The target was a bacterial phosphoadenosine phosphosulfate reductase: MTVIPIQTLSPFDEIRQNIADEYLSMAQHYPWIVTFSGGKDSTLVAHLVFEMLLLLPPSLRQRNVYFVSNDTLVESPLVVQHMRNALNTILNAAEIFRLPVTGEVTVPKLQETFWTLLIGKGYPTPNRSMRWCTDRLKIQPTSGYIKQKVDENGAAIIVLGVRKDESSTRKASIERHQNLENSNLTPHNDLPNAFVYRPIVDLSTDDVWEFLATNNPPWGGTHGDLIRLYREAAGGECPIVLSQEEAPGCGTNSSRFGCWTCTVVNKDRSLQGFVDVGKTEFLPLIEFRDWLVEIRNKPEYRQMERRNGRVEYKNGQHIPGPFTVEARKMMLDKLLEVQAAFGAELISDKEIEWIKQTWAKDVINAHSRSKK

The starting design was a 65-residue minibinder: MEEALLDVVRENSDYFDDPPLDSRIRVFAPALNGGNVGVFDIDPDDRALVRRAIARVAREREAAA

A model of the two together, with the target as the first chain:
């Protein structure tokens, strides 16, 4: 008697079939918006979606697929370089293969960058309870893009690389949003006519890395640069934040794929991994970020008045206003010194011009109030 | 919980140049979940709570004017 073991189907066989089925379902003029941070999970989703399109007959490739990345303009330099290079490689290959794939890198509005808010308006650096950075740098640019696609097409499907196994917090959030009837799509709470699809939700971290290490991307090359980047950074990611289940990475002590300016964490983890492997050109950036954390609650750097002109107290303790103009000028001077030492752009000329215009408007407005 | 949220809103409302309500909700929602980010697809009950806190602080400031 010959015993032939029952071959267990790979979890990827089921995922591949589900991705194809979902792509072919619903009205084909509703686009897919695939979020792409360049991290491991979003790269796996991109791999599987691109592969599915290649395997479909061209006559069935009717649905447009948009790959969307976000650049906060203050991302870790090596991480943003990887993300932009990976996205460009995917989009170039999609054009060669004539796939219905295009993409966009979203960026903050000029008047709402990290620098134009901090140095221009004196916004205090973000903390755990108040994160203007996530809203202005990540969510608004990306939600604006998604709203445009919904308006153009009537609806859109947002394809996310989130997984239950990444953390207990993420698992609980995902399970609250899933339909127990096994619907693959959930309505987005904040964007009408936007729906969320989570193709890799049941994979473990080991499943993701095993696939990426053993399967070459369908757009060419290997996933080797990604694997090397994670090894050097030794950490998780601060993803494009499109839902509550994506939350645990950004601004945590475990995040190494985040903004180098992040002041929510006590100690920088965005650049320290690269310094640890000998990339000491990042030390001035870490020192500048640490200085921003140090000064944010020192009274000599903060105005007595809030931006609305009021002096406010809570339980007898003063609530400080924005950074003083003197502190903001010091920040700009130090940032330009850091930029010169680093040898690459950290703040654009357009941002500097906008900051100076903002300072000039503040002087005019203060003069107008004092003429009474 | 609500008192901690109100304190965060009171301390930080001046730093937004009157952005849309949805933006303000996203900025303050982390105060509810221990500072974790996840503000784009906010639980409807949490969204309502943050909205009420913003409205209450706005009324307090109008009454004090």
């Amino acid at each position: 008697m010959t015993v032939i073991p029952i071959q267990t189907l790979s979890p990827f066989d089921e995922i591949r079939q589900n991705i194809a089925d979902e792509y072919l379902s619903m009205a084909q003029h509703y686009p897919w918006i695939v979020t792409f941070s360049g991290g491991k999970d979003s790269t796996l989703v991109a791999h599987l979606v691109f592969e599915m399109l290649l395997l479909l007959p061209p006559s069935l490739r009717q649905r447009n697929v948009y790959f969307v990345s976000n650049d906060t303009l203050v991302e870790s330099p090596l991480v943003v370089q990887h993300m932009r290079n990976a996205l460009n490689t995917i989009l170039n290959a999609a054009e060669i293969f004539r796939l219905p794939v295009t993409g966009e890198v979203t960026v903050p509005k000029l008047q709402e960058t990290f620098w134009t808010l901090l140095i221009g308006k004196g916004y205090p650096t973000p903390n755990r309870s108040m994160r203007w950075c996530t809203d202005r740098l990540k969510i608004q640019p990306t939600s604006g893009y998604i709203k445009q696609k919904v308006d153009e097409n009537g609806a859109a499907i947002i394809v996310l690389g989130v997984r239950k196994d990444e953390s207990s917090t993420r698992k609980a959030s995902i399970e609250r949003h899933q339909n127990l009837e096994n619907s693959n799509l959930t309505p987005h709470n904040d964007l009408p006519n936007a729906f969320v699809y989570r193709p890799i939700v049941d994979l473990s971290t080991d499943d993701v890395w095993e696939f990426l290490a053993t399967n070459n991307p369908p757009w060419g090359g290997t996933h080797g640069d990604l694997i090397r980047l994670y090894r050097e950074a030794a950490g998780g990611e601060c993803p494009i934040v499109l839902s509550q289940e994506e939350a645990p990475g950004c601004g945590t002590n475990s995040s190494r794929f985040g903004c180098w300016t992040c002041t929510v964490v006590n100690k920088d983890r965005s650049l320290q991994g690269f310094v640890d492997v000998g990339k000491t050109e990042f030390l001035p950036l870490i020192e500048f970020r640490d200085w921003l954390v140090e000064i944010r609650n020192k009274p000599e750097y903060r105005q007595m008045e809030r931006r609305n002109g009021r002096v406010e107290y809570k339980n007898g303790q003063h609530i400080p206003g924005p950074f003083t103009v003197e502190a903001r000028k010091m920040m700009l001077d130090k940032l330009l010194e850091v930029q010169a030492a680093f040898g690459a752009e950290l703040i654009s000329d357009k941002e500097i011009e906008w900051i100076k215009q903002t300072w000039a408007k503040d002087v005019i407005n203060a003069h107008s109030r004092s003429k009474k | 919980m609500e008192e901690a949220l109100l304190d965060v809103v009171r301390e930080n409302s001046d730093y937004f140049d009157d952005p849309p309500l949805d933006s303000r909700i996203r900025v303050f929602a982390p105060a509810l979940n221990g500072g974790n980010v996840g503000v784009f697809d906010i639980d409807p009950d949490d969204r309502a709570l943050v909205r009420r806190a913003i409205a209450r602080v706005a009324r307090e400031r109008e009454a004090a004017a």

The site centred on target residues 121–140, where hydrophobic Met130, Trp132 and Ile139 lay beside acidic Asp135. It also took in an arginine-rich target loop region, from Arg302 to Pro322, and a polar patch including Arg170, Ser173, Arg176 and Asp190. All structures and binding outcomes described here were computed, not measured. Each mutant was made from, and compared with, the best design so far, called the reference.

On a quick pass, Val37Leu was predicted to be binding-neutral. In the binder's long loop, Val37 had rested against target Arg131 and Thr134, whereas leucine only grazed target Gly249. New contacts elsewhere, including a backbone hydrogen bond from binder Val27 to target Arg131, may have compensated. The starting design remained the reference.

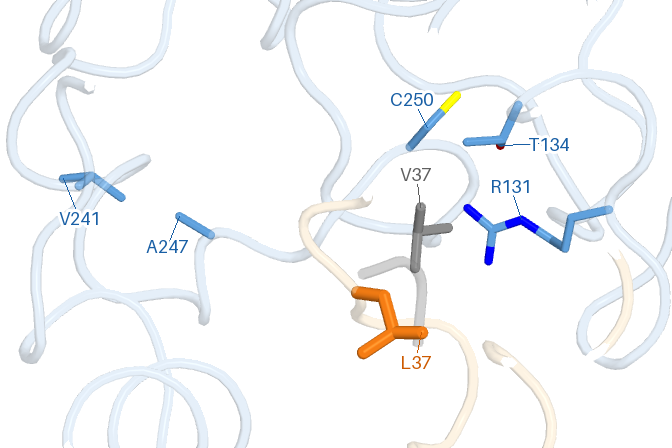
Val37Leu near target Arg131 and Thr134, with the old side chain gray, the new one orange and target residues blue. Here and below, any dashes link polar atoms that lie close in one sampled model; the discussion ignores those that don't recur across predictions.

With Phe16Arg, the binder was predicted to hold the target far more loosely. Phe16, in the loop after helix 1, had nestled against target Met130 and Trp132, and the mutant could not be placed reliably. A charged side chain probably suited this hydrophobic patch poorly.

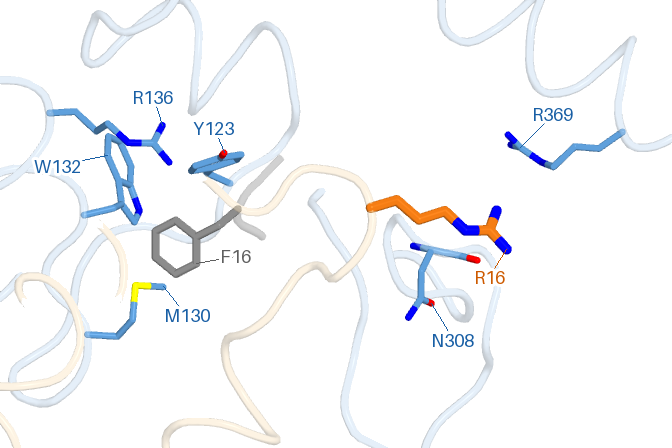
Phe16Arg laid onto the reference pose, near target Tyr123, Met130 and Trp132.

Computed against the reference, Glu11Val, Gly38Ala and Arg61Asp together were strongly negative for binding. No trustworthy pose emerged. In binder helix 3, Arg61 had formed a salt bridge with target Glu312, which aspartate might repel. However, binder Glu11 had also contacted target Arg306 and Ile319, and alanine could have restricted the loop at position 38, so no single mutation could be blamed.

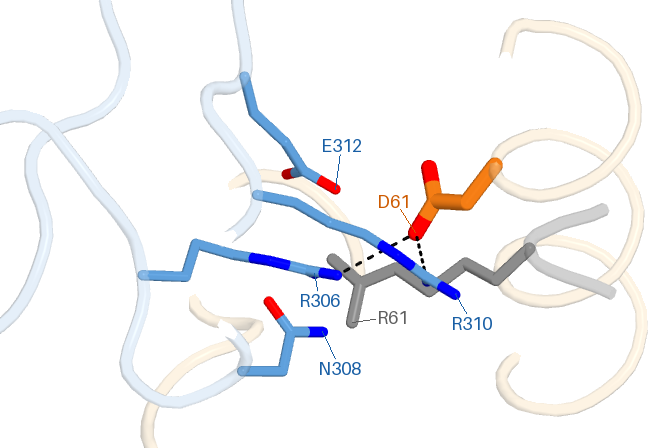
Arg61Asp beside target Arg306, Arg310 and Glu312.

The combination of Arg10Lys, Asn12Tyr and Ile42Val seemed to help predicted binding. In binder helix 1, Asn12 had touched target Met130. Tyrosine kept that contact, reached target Pro124 and hydrogen-bonded to target Asn127, as suits a broad ring with a polar tip. Binder positions 10 and 42 only skimmed the target before and after, making Tyr12 the likeliest contributor, although it was not tested alone. All three mutations were carried forward.

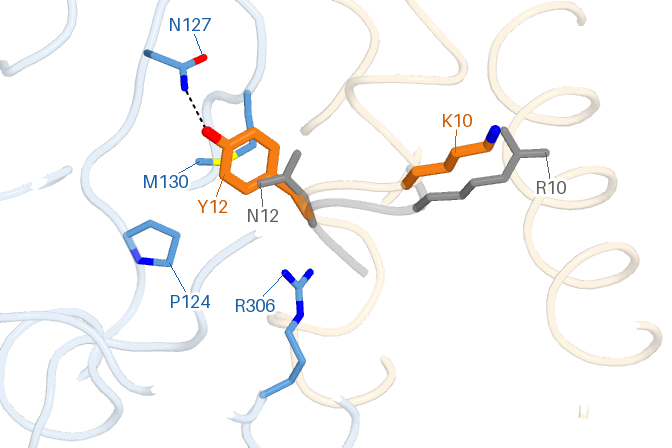
Asn12Tyr and Arg10Lys with target Pro124, Asn127, Met130 and Arg306.

What Gly38Asp produced was tighter predicted binding. This glycine in the long loop had no consistent partner, but aspartate formed a salt bridge with target Arg170 and a hydrogen bond with target Ser173. The carboxylate apparently supplied a charge and an acceptor that this polar patch could use. The mutant became the reference.

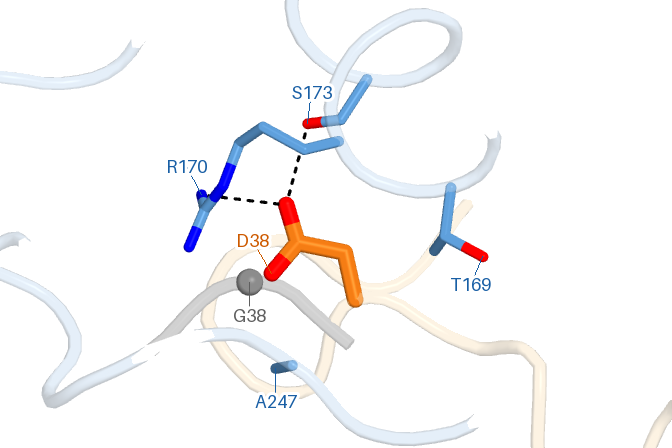
Gly38Asp beside target Arg170 and Ser173.

A quick look at Ala31Ser, Gly34Leu and Ala65Glu together suggested harm to predicted binding. The binder shifted, and its positions 31 and 34 lost their backbone hydrogen bonds to target Ser129 and Arg128, respectively, while position 65 stayed peripheral. Leucine may have disfavored a loop shape that glycine allowed, but the mutations were not separated.

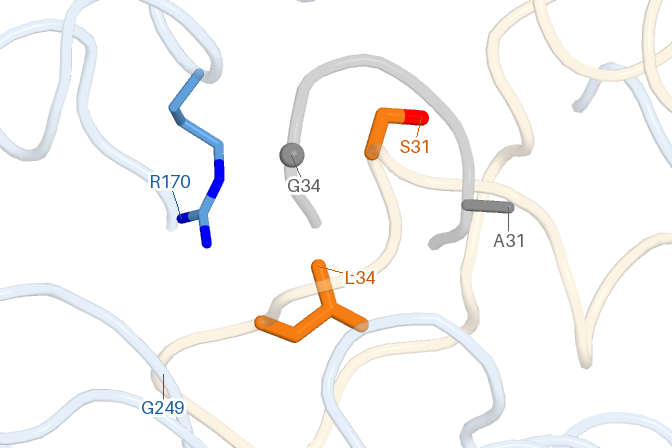
Gly34Leu and Ala31Ser, with the old binder laid onto the new pose and target Arg170 and Gly249 drawn.

As for Asp41Leu, the mutant was modelled as binding more loosely. In the reference, this loop aspartate hydrogen-bonded to target Ser173, His177 and Asn189 and paired with target Arg176. Leucine made only glancing contacts, probably because a hydrocarbon side chain had little to offer these polar partners.

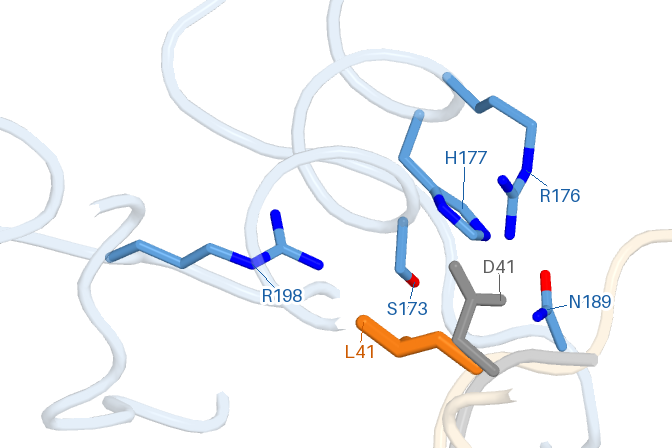
Asp41Leu among target Ser173, Arg176, His177 and Asn189.

Set against the reference, Val39Ile came out flat for computed binding. The loop valine had leaned on target Thr134, and isoleucine also reached target Arg131. The extra methyl group seemed to fit without adding much, and valine was kept.

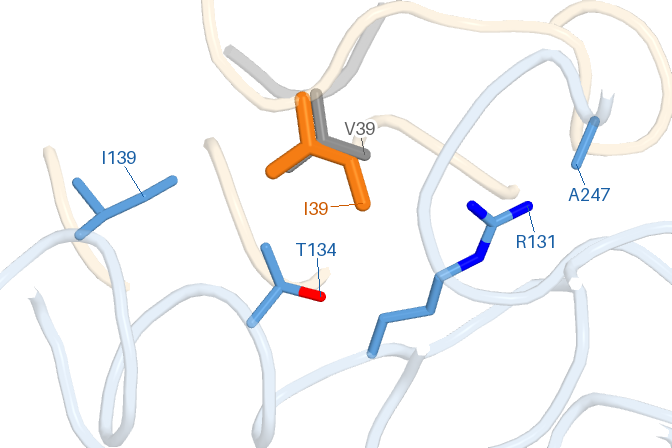
Val39Ile beside target Arg131 and Thr134.

The Arg26Glu change seemed to hurt predicted binding badly. From binder helix 2, Arg26 had formed salt bridges with target Asp135 and Asp190. Glutamate preserved the contact with target Ile139 but put a negative charge near both aspartates, so attraction presumably became repulsion.

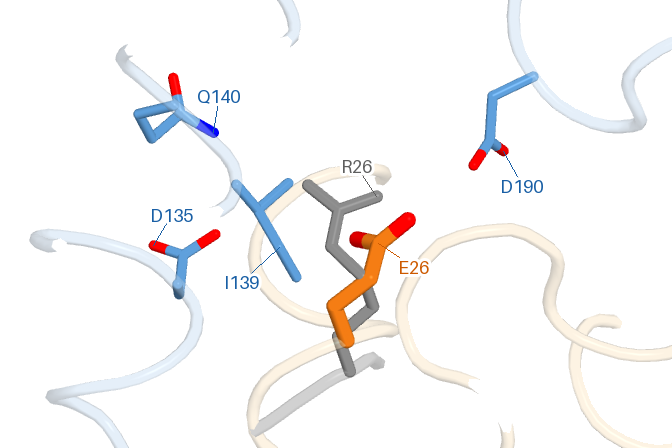
Arg26Glu with target Asp135, Ile139 and Asp190.

Val8Gln produced weaker predicted binding. Both side chains, in binder helix 1, lay against target Ser129, so the local contacts did not explain the result. A salt bridge from binder Asp43 to target Arg176 disappeared elsewhere, with no obvious link to the mutation.

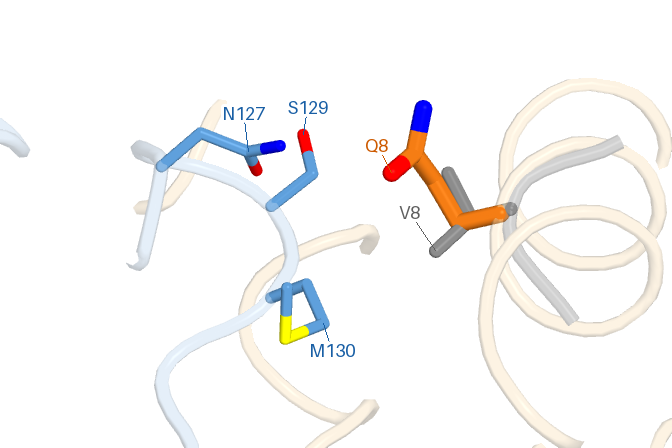
Val8Gln near target Asn127, Ser129 and Met130.

A quick pass on Phe40Met predicted little change in binding. In the long loop, Phe40 had touched target Thr134, Ile139 and Pro248, of which methionine retained only Ile139. A flexible hydrophobic side chain apparently sufficed, but the reference kept phenylalanine.

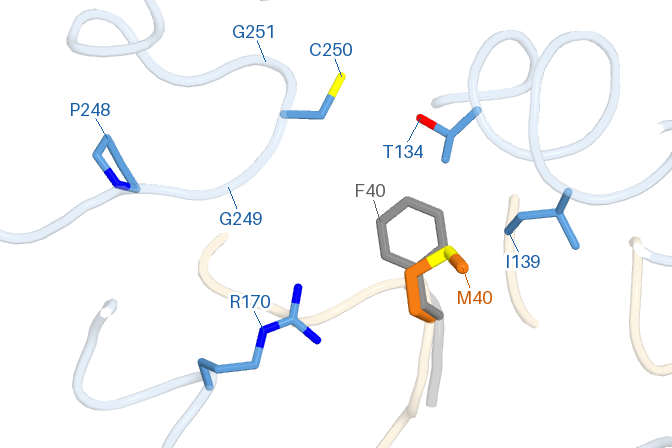
Phe40Met near target Thr134, Ile139 and Pro248.

With Asp14Ala, Asp22Gly and Arg26Gly, the design was expected to bind far more loosely. Its placement became uncertain. In binder helix 1, Asp14 had lain against target Arg306 and hydrogen-bonded to the backbone of target Arg307, while binder Asp22 had sat near the like-charged target Asp190. Any relief of that repulsion was probably outweighed by removing the Asp14 and Arg26 side chains, or by glycines destabilizing helix 2.

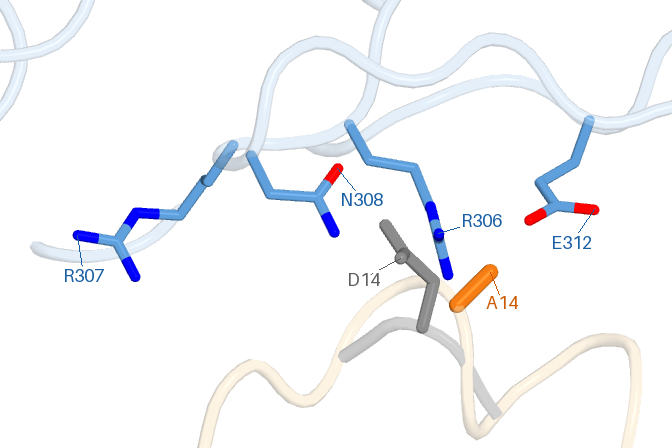
Asp14Ala beside target Arg306, Arg307 and Asn308.

For Phe16Trp, Phe40Asp and Val42Glu together, the computed outcome was strongly negative. No dependable complex was obtained. Tryptophan may have been too bulky where binder Phe16 met target Tyr123, Met130 and Trp132, or aspartate too polar to replace binder Phe40. Glutamate at position 42 also added charge to an already acidic binder loop. These possibilities could not be told apart.

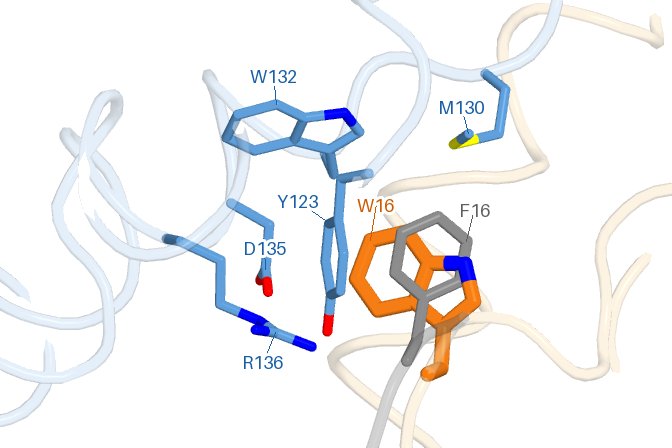
Phe16Trp among target Tyr123, Met130 and Trp132.

The Val27Ile change was predicted to help. In binder helix 2, isoleucine kept valine's contacts with target Met130 and Trp132 and its backbone hydrogen bond to target Arg131. The slightly larger side chain may have filled the hydrophobic patch more snugly. Nearby, binder Asp18 gained a salt bridge with target Lys121, and binder Pro19 and Ser23 engaged target Arg136, so the benefit may have been partly indirect. This mutant became the reference.

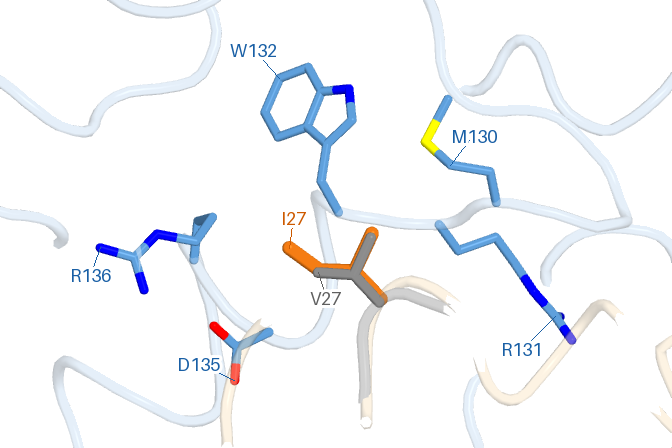
Val27Ile beside target Met130, Arg131 and Trp132.

What Asp41Asn produced was essentially unaltered predicted binding. The loop residue gave up its bonds to target Ser173, Arg176 and His177, settling against target His188 and hydrogen-bonding to the side chain and backbone of target Asn189. Together with the leucine mutant, this suggested that hydrogen bonding mattered more here than charge. Aspartate was retained.

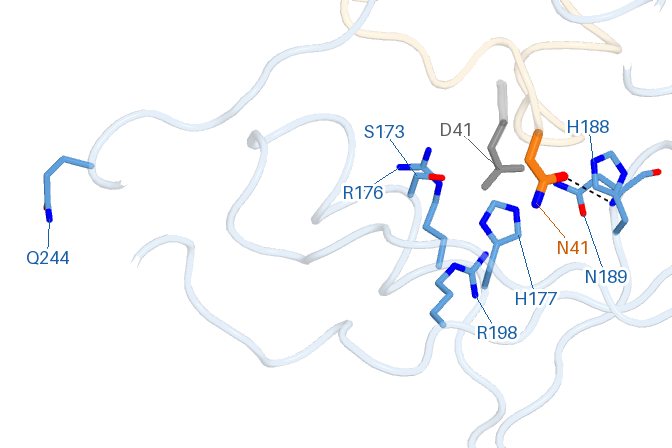
Asp41Asn among target Ser173, Arg176, His188 and Asn189.

The best design overall carried Arg10Lys, Asn12Tyr, Val27Ile, Gly38Asp and Ile42Val. Its interface was modelled with confidence, and it was predicted to bind far better than the start.

Its sequence was: MEEALLDVVKEYSDYFDDPPLDSRIRIFAPALNGGNVDVFDVDPDDRALVRRAIARVAREREAAA

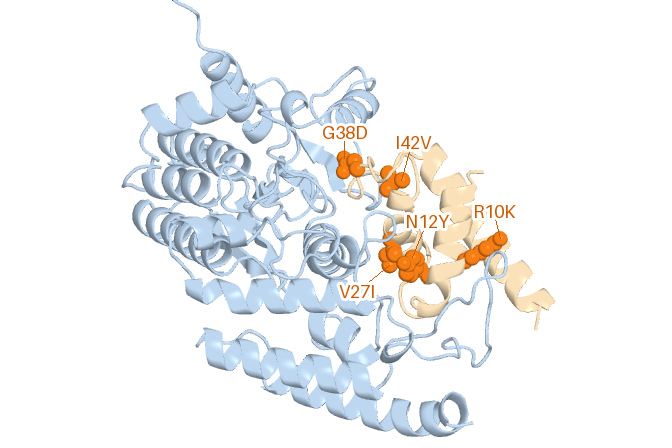
The final complex, with the target pale blue, the binder pale orange and side chains that differ from the start as orange spheres.

The predictions favored a binder that covered target Met130 and Trp132 with hydrophobic side chains, namely phenylalanine at 16 and isoleucine at 27, probably aided by tyrosine at 12. Around that core, they favored complementary polar groups: arginine at 26 facing target Asp135 and Asp190, aspartate at 38 facing target Arg170, and aspartate or asparagine at 41. Valine was preferred to glutamine at binder position 8, while positions 37, 39 and 40 tolerated the hydrophobic replacements tried.

The changes to avoid, on these predictions, were arginine at binder position 16, an acid at 26 and leucine at 41. The combined mutants also argued, less conclusively, for preserving binder Asp14 and Arg61 and the backbone hydrogen bonds made by Ala31 and Gly34.